# Fitting an antibody to a PhnA domain

How can a binder hold a surface where flexible lysines, exposed backbone and hydrophobic side chains lie close together? Polar groups that give up water need new partners, while nonpolar ones need a matching shape. A PhnA domain-containing protein from Lactobillales poses this problem for an antibody Fv. All structures and outcomes here are computed, and none is measured.

Target sequence: MRCNDELKIYDCLGNRLYNGDDVLVTKGLKIKGTQKKLKKGEKLKNIKLNEGIFSIRCHIEGIGVIEMKAESLRKLR

Starting antibody: VH: EVQLVESGGGLVQPGGSLRLSCAASGFTLREYLIHWVRQAPGKGLEWVAYINPSNGYTYYADSVKGRFTISADTSKNTAYLQMNSLRAEDTAVYYCARGVIVLYSDDDVIDYWGQGTLVTVSS VL: DIQMTQSPSSLSASVGDRVTITCRASQSISSALAWYQQKPGKAPKLLIYSASSLRSGVPSRFSGSRSGTDFTLTISSLQPEDFATYYCQQGKGDLYTFGQGTKVEIK

A model of the two together, with the target as the first chain:
């Protein structure tokens, strides 16, 4: 049986996040393991809720999987 | 379970070469950074290199740059450290470890370590 | 290059003692500091990340703090299983640096 309590994770504005949501990055950031930098307002697609060290995971082609704090994100409608 | 298992250590003469393997299980290698960290007998930890297996991006400590090559085979879920032109000061236990890529680079962590493989460089 | 100066190199303490270990970064690393425990013959184990965040499964007697470039690991009540060497590690940018370690011995 999946003893599953739904992860309750909220973006920087208090909007609840779910698997599959799209979000915006709220700050410009350099990402380790690549020469790329995410810009403020850049869209990250298809996020996953994560029980690991940070609450959100997102796979980005050419970069890999990034974990992040939900407070750094803004949900798209 | 996240596990990393190093292999390939042994005794080698100065100037020789050795290839270490890091077999990963319980996670997909392509999703994380893989680090090598070494520890000389009785000494502290020294970071050696990392690879992003998703794109092949690598970084090396100055002490090994030009002599060591880190690589990954995502189809085998395994990373490698090719060590050439070995010196006595390369004698150490070599650990592979998993690194989490975070949105803020300030939060990057090394969260799981293997048990290490001993490399001895001696005449 | 960022240097991490860890102190003390070793200490002896009794079960129940409060133990404090410090690391100083040679320049600002924000909160990009982790603490590791290494027992003899074993791999290091992550205790604390982001200077003060306790990893799941680590006993609450461990805590970390930051004041500027000074970072502290505290064990509030030392237990026999806390005999180990402790390392700080910074990972700002693409380079990683460990402190030289602190060996904690139980009296």
């Amino acid at each position: 049986m999946r003893c599953n309590d739904e992860l309750k994770i909220y973006d920087c504005l208090g909007n609840r996040l779910y698997n599959g949501d799209d979000v915006l990055v709220t700050k410009g950031l350099k990402i380790k393991g690549t020469q790329k930098k995410l810009k403020k307002g850049e869209k990250l697609k298809n996020i996953k809720l994560n029980e690991g060290i940070f609450s959100i995971r997102c796979h980005i082609e050419g970069i890999g999987v990034i974990e992040m704090k939900a407070e750094s994100l803004r949900k798209l409608r | 379970e996240v596990q990393l298992v190093e292999s390939g250590g042994g005794l080698v003469q100065p100037g020789g070469s050795l290839r270490l393997s890091c077999a990963a299980s319980g996670f997909t290698l392509r999703e994380y950074l893989i680090h090598w960290v070494r520890q000389a007998p009785g000494k502290g930890l020294e970071w050696v290199a990392y690879i992003n297996p998703s794109n092949g991006y690598t970084y090396y400590a100055d002490s090994v740059k030009g002599r060591f090559t880190i690589s990954a085979d995502t189809s085998k879920n395994t990373a490698y450290l090719q060590m050439n032109s070995l010196r006595a000061e390369d004698t150490a236990v070599y650990y592979c470890a998993r690194g989490v890529i975070v949105l803020y680079s300030d939060d990057d962590v090394i969260d799981y370590w293997g048990q290490g493989t001993l490399v001895t460089v001696s005449s | 290059d960022i240097q991490m100066t860890q102190s003390p190199s070793s200490l002896s303490a009794s079960v129940g003692d409060r133990v404090t270990i410090t690391c100083r970064a040679s320049q600002s690393i924000s909160s990009a500091l982790a603490w590791y425990q290494q027992k003899p013959g074993k791999a290091p184990k992550l205790l604390i990340y982001s200077a003060s965040s306790l990893r799941s499964g680590v006993p609450s007697r461990f805590s970390g703090s930051r004041s500027g470039t000074d970072f502290t690991l505290t064990i509030s009540s030392l237990q026999p299983e806390d005999f180990a060497t402790y390392y700080c590690q910074q990972g700002k940018g693409d380079l990683y640096t460990f402190g030289q370690g602190t060996k904690v011995e139980i009296k």

Numbering runs sequentially along each chain. Antibody residues are marked VH or VL, and unmarked residues belong to the target. Each mutant is built on the baseline, the best design so far, and compared with it.

## The charged contacts of CDR-H3 and CDR-L3

What does VH S54T + VH D107W + VL D94L do to the starting design? Predicted binding is reduced. The mutations remove the aspartates that pair with Lys69 and Lys30, and enlarge a serine that grazes Ile63 and Gly64. Lost charge pairing is a plausible cause, but the mutant cannot be placed reliably on the target.

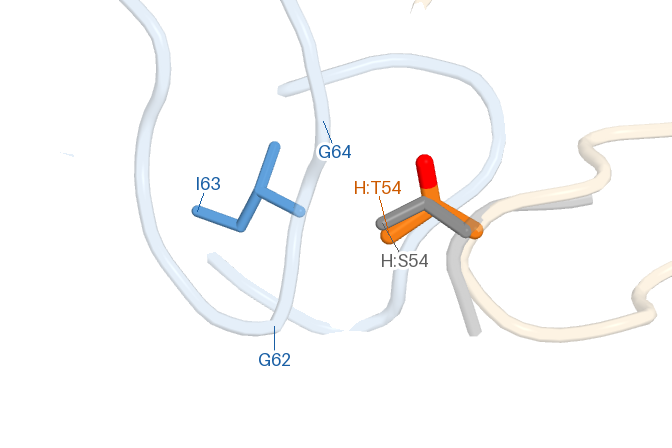
VH S54T near Gly62, Ile63 and Gly64, with the old side chain gray, the new one orange and target residues blue. Here and below, any dashes link polar atoms that lie close in one sampled model; a bond that most other predictions lack is treated as absent in the text.

How does VH V102T + VH S105E + VH D108S fare? Computed binding goes up sharply, and this becomes the baseline. VH Thr102 keeps valine's contact with Phe54 and adds hydrogen bonds to the backbones of Lys32 and Glu67, while VH Tyr104 now pairs with the Lys30 backbone. Neither VH Glu105 nor VH Ser108 holds the target steadily. The new backbone bonding may outweigh the salt bridge that VH Asp108 made with Lys32.

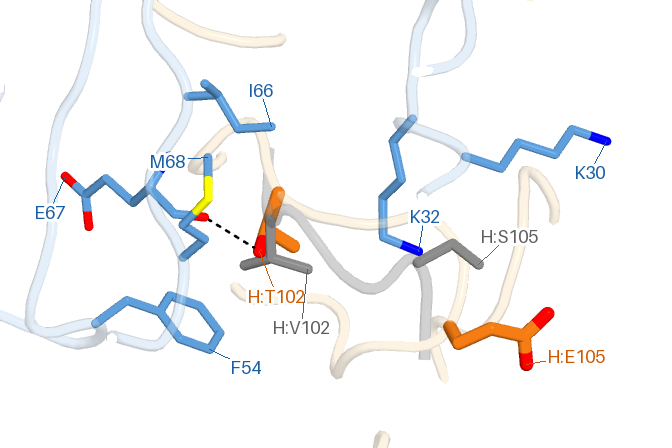
VH V102T + VH S105E with Lys30, Lys32, Phe54 and Glu67.

What follows from VH Y104F + VL G91F + VL D94F? Predicted binding is greatly reduced. VH Phe104 leaves Lys30 and Lys32 for Val25, Lys27, Leu29 and Ser72, and VH Thr102 loses its backbone pairing with Lys32. The CDR-L3 phenylalanines add little contact. The new packing seems a poor trade for those hydrogen bonds.

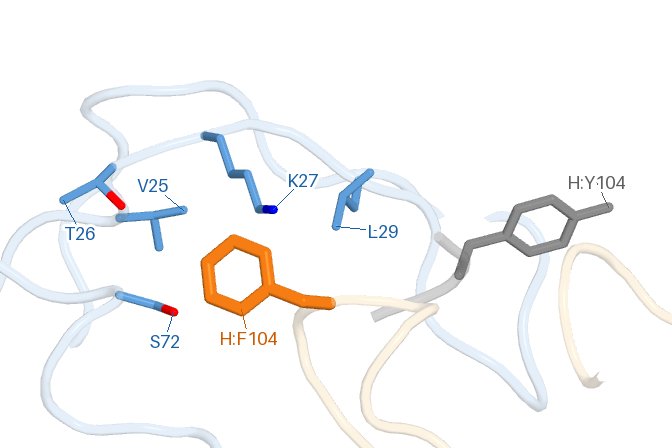
VH Y104F near Val25, Lys27, Leu29 and Ser72, with the old binder laid onto the new pose.

And VH N55G + VH D106Q + VL D94R? Computed binding falls steeply. VH Gln106 trades Lys32 and Phe54 for Met68, Lys69 and Ser72, and the glycine in CDR-H2 loses asparagine's hydrogen bond to Gly33. VL Arg94 also brings a positive charge near Lys32, which may be unfavorable.

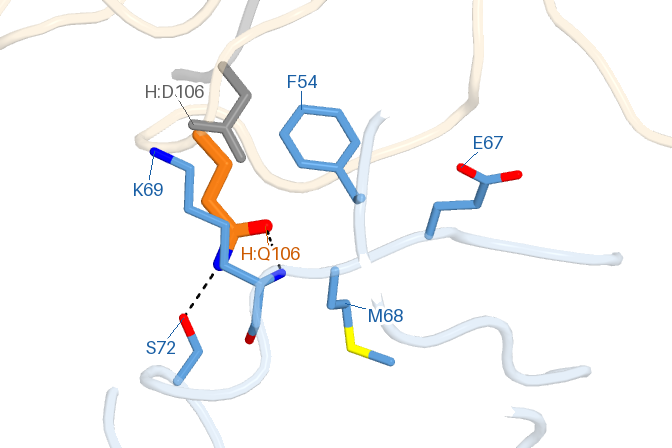
VH D106Q among Phe54, Met68, Lys69 and Ser72.

## Around target Ile53, Gly33 and Leu29

Where does VH Y57I + VL Y49M + VL D94Q lead? Predicted binding goes down. In CDR-H2, VH Tyr57 covers Gly33, Thr34 and Gln35, whereas isoleucine reaches only Gly33. In the framework, VL Met49 lies against Phe54 instead of Ile53. A new hydrogen bond from VL Gln94 to Gly33 apparently does not compensate.

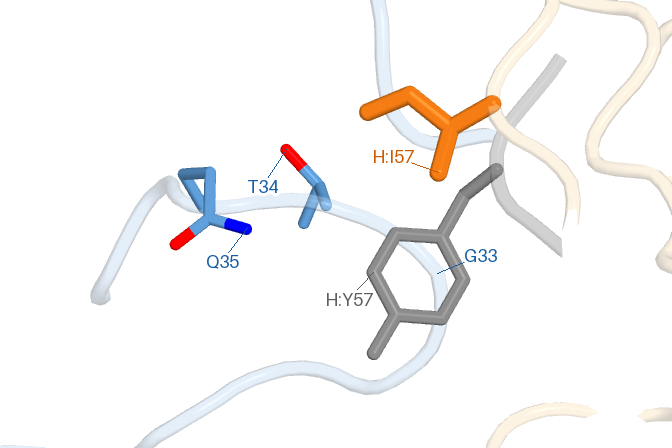
VH Y57I beside Gly33, Thr34 and Gln35.

What happens with VH L103T + VL R55Y + VL G91S? Predicted binding is improved, and all three mutations carry forward. In CDR-L2, VL Tyr55 rests on Ile53, where arginine has no lasting contact. VH Thr103 still touches Leu29, and VL Ser91 keeps its backbone bond to Lys32. Covering a hydrophobic side chain with a ring is a likely benefit, though that mutation is not tested alone.

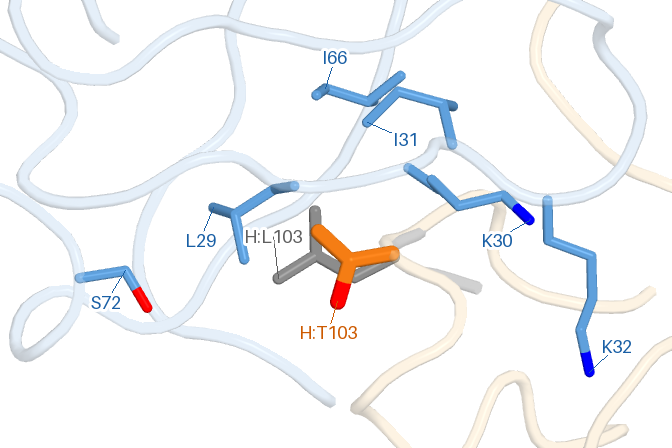
VH L103T with Leu29, Lys30, Ile31 and Lys32.

How about VH V100P + VH T103L + VH V109P? Computed binding goes up, giving a new baseline. The restored VH Leu103 reaches Met68 as well as Leu29, and its backbone bonds to Lys32. Both prolines keep the valines' contact with Ile53, and CDR-H2 regains hydrogen bonds to Gly33, Gly62 and Ile63. Proline restricts backbone motion and may help shape CDR-H3, but its share cannot be separated from leucine's.

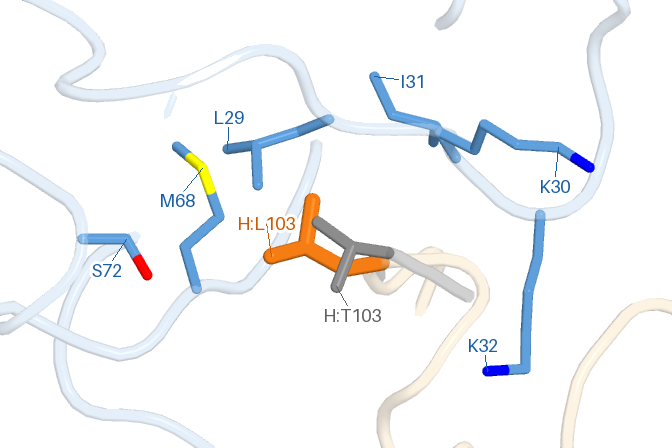
VH T103L with Leu29, Lys32 and Met68.

## The target loop from Lys30 to Thr34 and its neighbors

What is the effect of VH T102N + VH Y104F + VH D106G? It reduces predicted binding. Backbone pairing with Lys30 and Lys32 survives, but each mutated position gives up a hydrogen bond to the Lys32 side chain, and the glycine also loses Phe54. A lysine left with fewer partners could explain the decline.

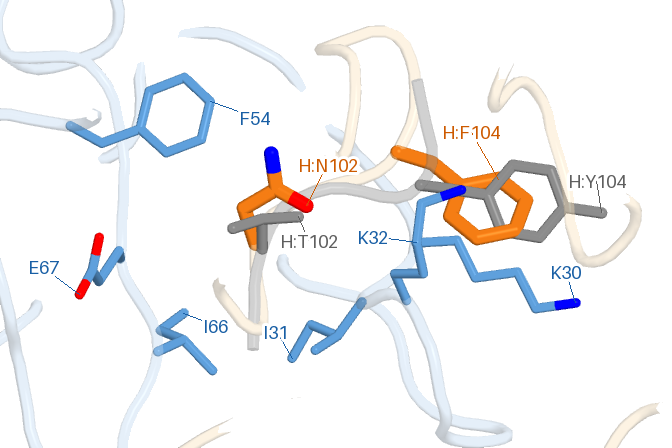
VH T102N + VH Y104F with Lys30, Ile31, Lys32 and Phe54.

How does the baseline respond to VH N52I + VH T102V + VH Y104N? Computed binding goes down. VH Ile52 still touches Gly33 but lacks the amide that bonds to the Gly33 and Ile63 backbones. VH Val102 and VH Asn104 retain backbone pairing yet lose their bonds to the Lys32 side chain. Packing alone may not satisfy this polar stretch.

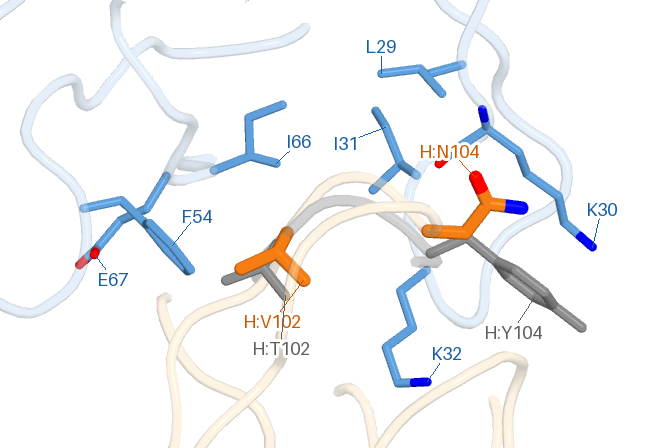
VH T102V + VH Y104N with Lys30, Ile31, Lys32 and Phe54.

What comes of VH E31F + VH N52S + VL Y49D? The result is a large drop in predicted binding. In CDR-H1, phenylalanine keeps Val65 but cannot replace glutamate's salt bridge to Arg57. The shorter VH Ser52 only brushes Gly33, and VL Asp49 loses tyrosine's packing and hydrogen bond at Ile53. Any of these separate losses could matter.

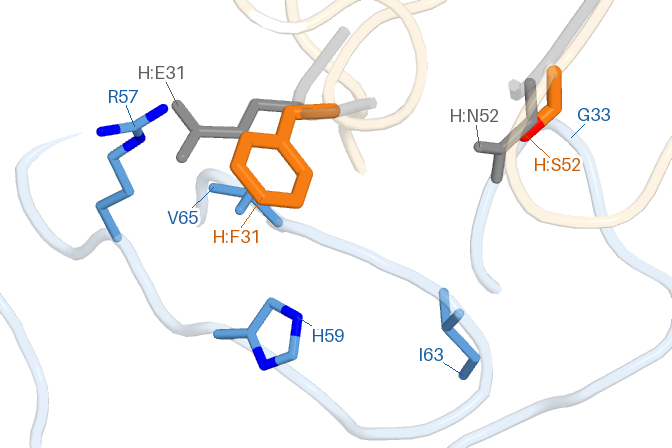
VH E31F + VH N52S near Gly33, Arg57, Ile63 and Val65.

What about VH I101Y + VH Y104D + VL Y55G? Predicted binding is much reduced. VH Tyr101 keeps isoleucine's backbone pairing with Glu67 and reaches Ile31, Thr34 and Ile63. However, VH Asp104 abandons the Lys30 backbone for a salt bridge with Lys69, and VL Gly55 loses Ile53. The new contacts seem worth less than those they replace.

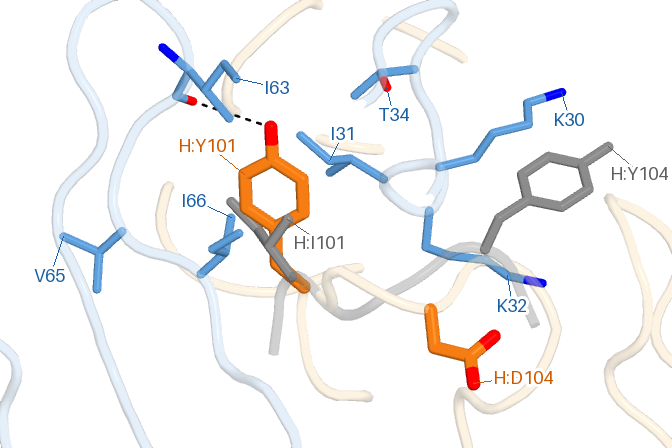
VH I101Y + VH Y104D with Lys30, Ile31, Thr34, Ile63 and Ile66.

Does VH Y50Q + VH Y104W + VH P109I change the picture? Computed binding goes down markedly. VH Trp104 preserves the backbone bonds, though not the Ile31 contact, and VH Ile109 still meets Ile53. The clearest loss is in CDR-H2, where VH Gln50 fails to reproduce tyrosine's packing and hydrogen bond at Gly33, perhaps for lack of reach.

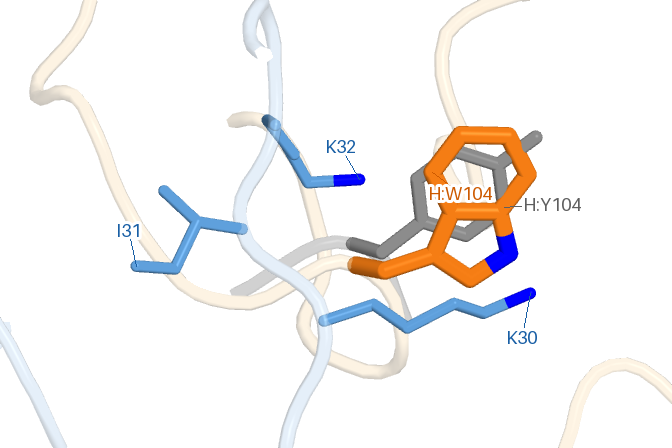
VH Y104W beside Lys30, Ile31 and Lys32.

## Packing around CDR-H3 and CDR-H2

What if VH P100V + VL Y55R + VL S91G returns these positions to their starting residues? Predicted binding is reduced. VH Val100 keeps proline's contacts and adds Phe54, and VL Gly91 still bonds to Lys32. VL Arg55, though, lets go of Ile53, which again suggests that the tyrosine there is useful.

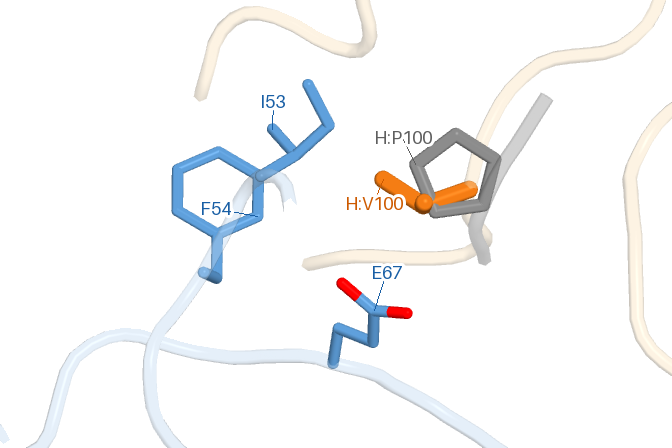
VH P100V with Ile53, Phe54 and Glu67.

How does VH N52F + VH Y57L + VL Y49L compare? Computed binding declines. VH Phe52 lies against Gly33, Thr34 and Ile63 without asparagine's hydrogen bonds, VH Leu57 keeps only Thr34, and VL Leu49 shifts from Ile53 to Phe54. Nonpolar side chains probably serve the exposed target backbone less well.

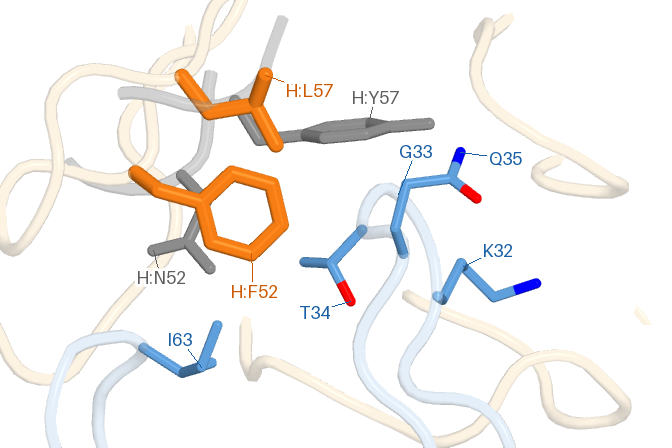
VH N52F + VH Y57L near Gly33, Thr34 and Ile63.

What does VH T102I + VH L103F + VL S91G bring? Predicted binding is strongly reduced. VH Phe103 extends leucine's packing to Ile31, Leu38 and Ile66, and VL Gly91 keeps its bond to Lys32. VH Ile102 replaces a hydroxyl with nonpolar bulk and loses a hydrogen bond to Lys32, a possible source of the penalty.

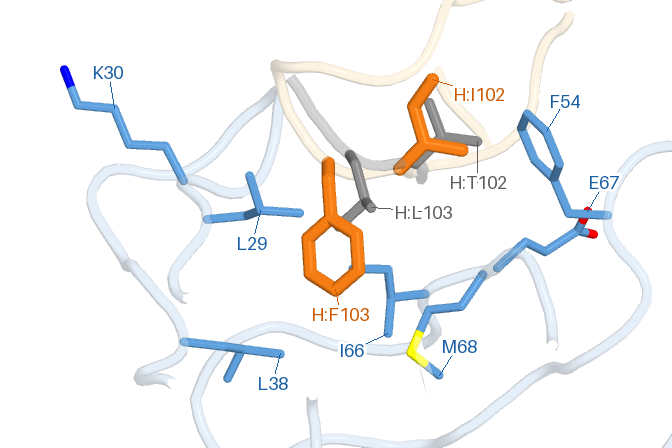
VH T102I + VH L103F with Leu29, Leu38, Phe54, Ile66 and Met68.

And what of VH P100F + VH L103F + VH Y104T? Predicted binding is essentially unchanged, so the baseline stays. VH Phe100 adds Phe54, VH Phe103 again packs broadly, and VH Thr104 maintains the Lys30 backbone pairing. Phenylalanine at VH position 103 can thus be tolerated, which casts suspicion on VH Ile102 in the previous mutant. The CDR-H2 bonds to Gly62 and Ile63 also vanish here, so their loss need not mean a poorer prediction.

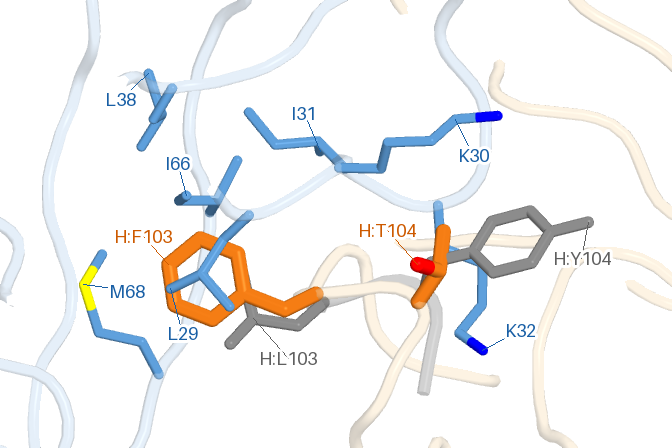
VH L103F + VH Y104T with Leu29, Lys30, Ile31, Leu38 and Met68.

## The whole interface

The best design carries VH V100P + VH V102T + VH S105E + VH D108S + VH V109P + VL R55Y + VL G91S. Its predicted binding is greatly improved over the start, and its interface is modelled with confidence.

Final antibody: VH: EVQLVESGGGLVQPGGSLRLSCAASGFTLREYLIHWVRQAPGKGLEWVAYINPSNGYTYYADSVKGRFTISADTSKNTAYLQMNSLRAEDTAVYYCARGPITLYEDDSPIDYWGQGTLVTVSS VL: DIQMTQSPSSLSASVGDRVTITCRASQSISSALAWYQQKPGKAPKLLIYSASSLYSGVPSRFSGSRSGTDFTLTISSLQPEDFATYYCQQSKGDLYTFGQGTKVEIK

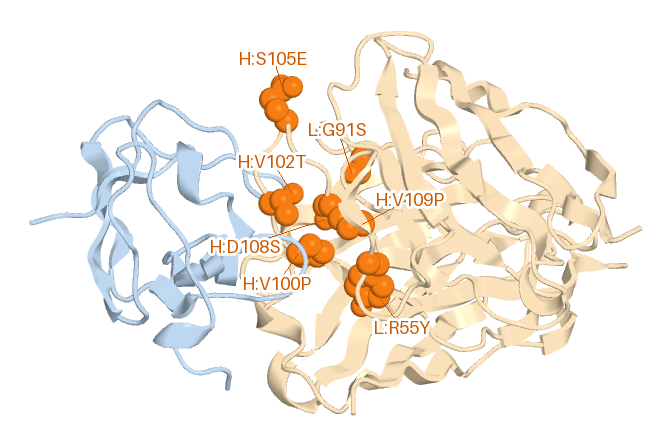
The final complex, with the target pale blue, the binder pale orange and side chains that differ from the start as orange spheres.

The predictions favor a CDR-H3 that pairs backbone to backbone with the target: VH Ile101 with Glu67, VH Thr102 with Lys32, and VH Tyr104 with Lys30. Because the mutations come in groups, side-chain preferences remain inferences. A small hydroxyl-bearing residue appears to suit VH position 102, and leucine at VH position 103 covers Leu29 and Met68. At VH position 104, a ring is not always required.

Around this core, the predictions favor enclosing Ile53 with VL Tyr49, VL Tyr55 and the prolines at VH positions 100 and 109. They also favor tyrosines and asparagines around Gly33, namely VH Tyr50, VH Asn52, VH Asn55 and VH Tyr57, and an acidic VH Glu31 opposite Arg57. The changes to avoid are those that pull CDR-H3 off the Lys30 to Lys32 backbone, strip the tyrosines from Ile53, or trade the hydrogen bonds at Gly33 for nonpolar bulk.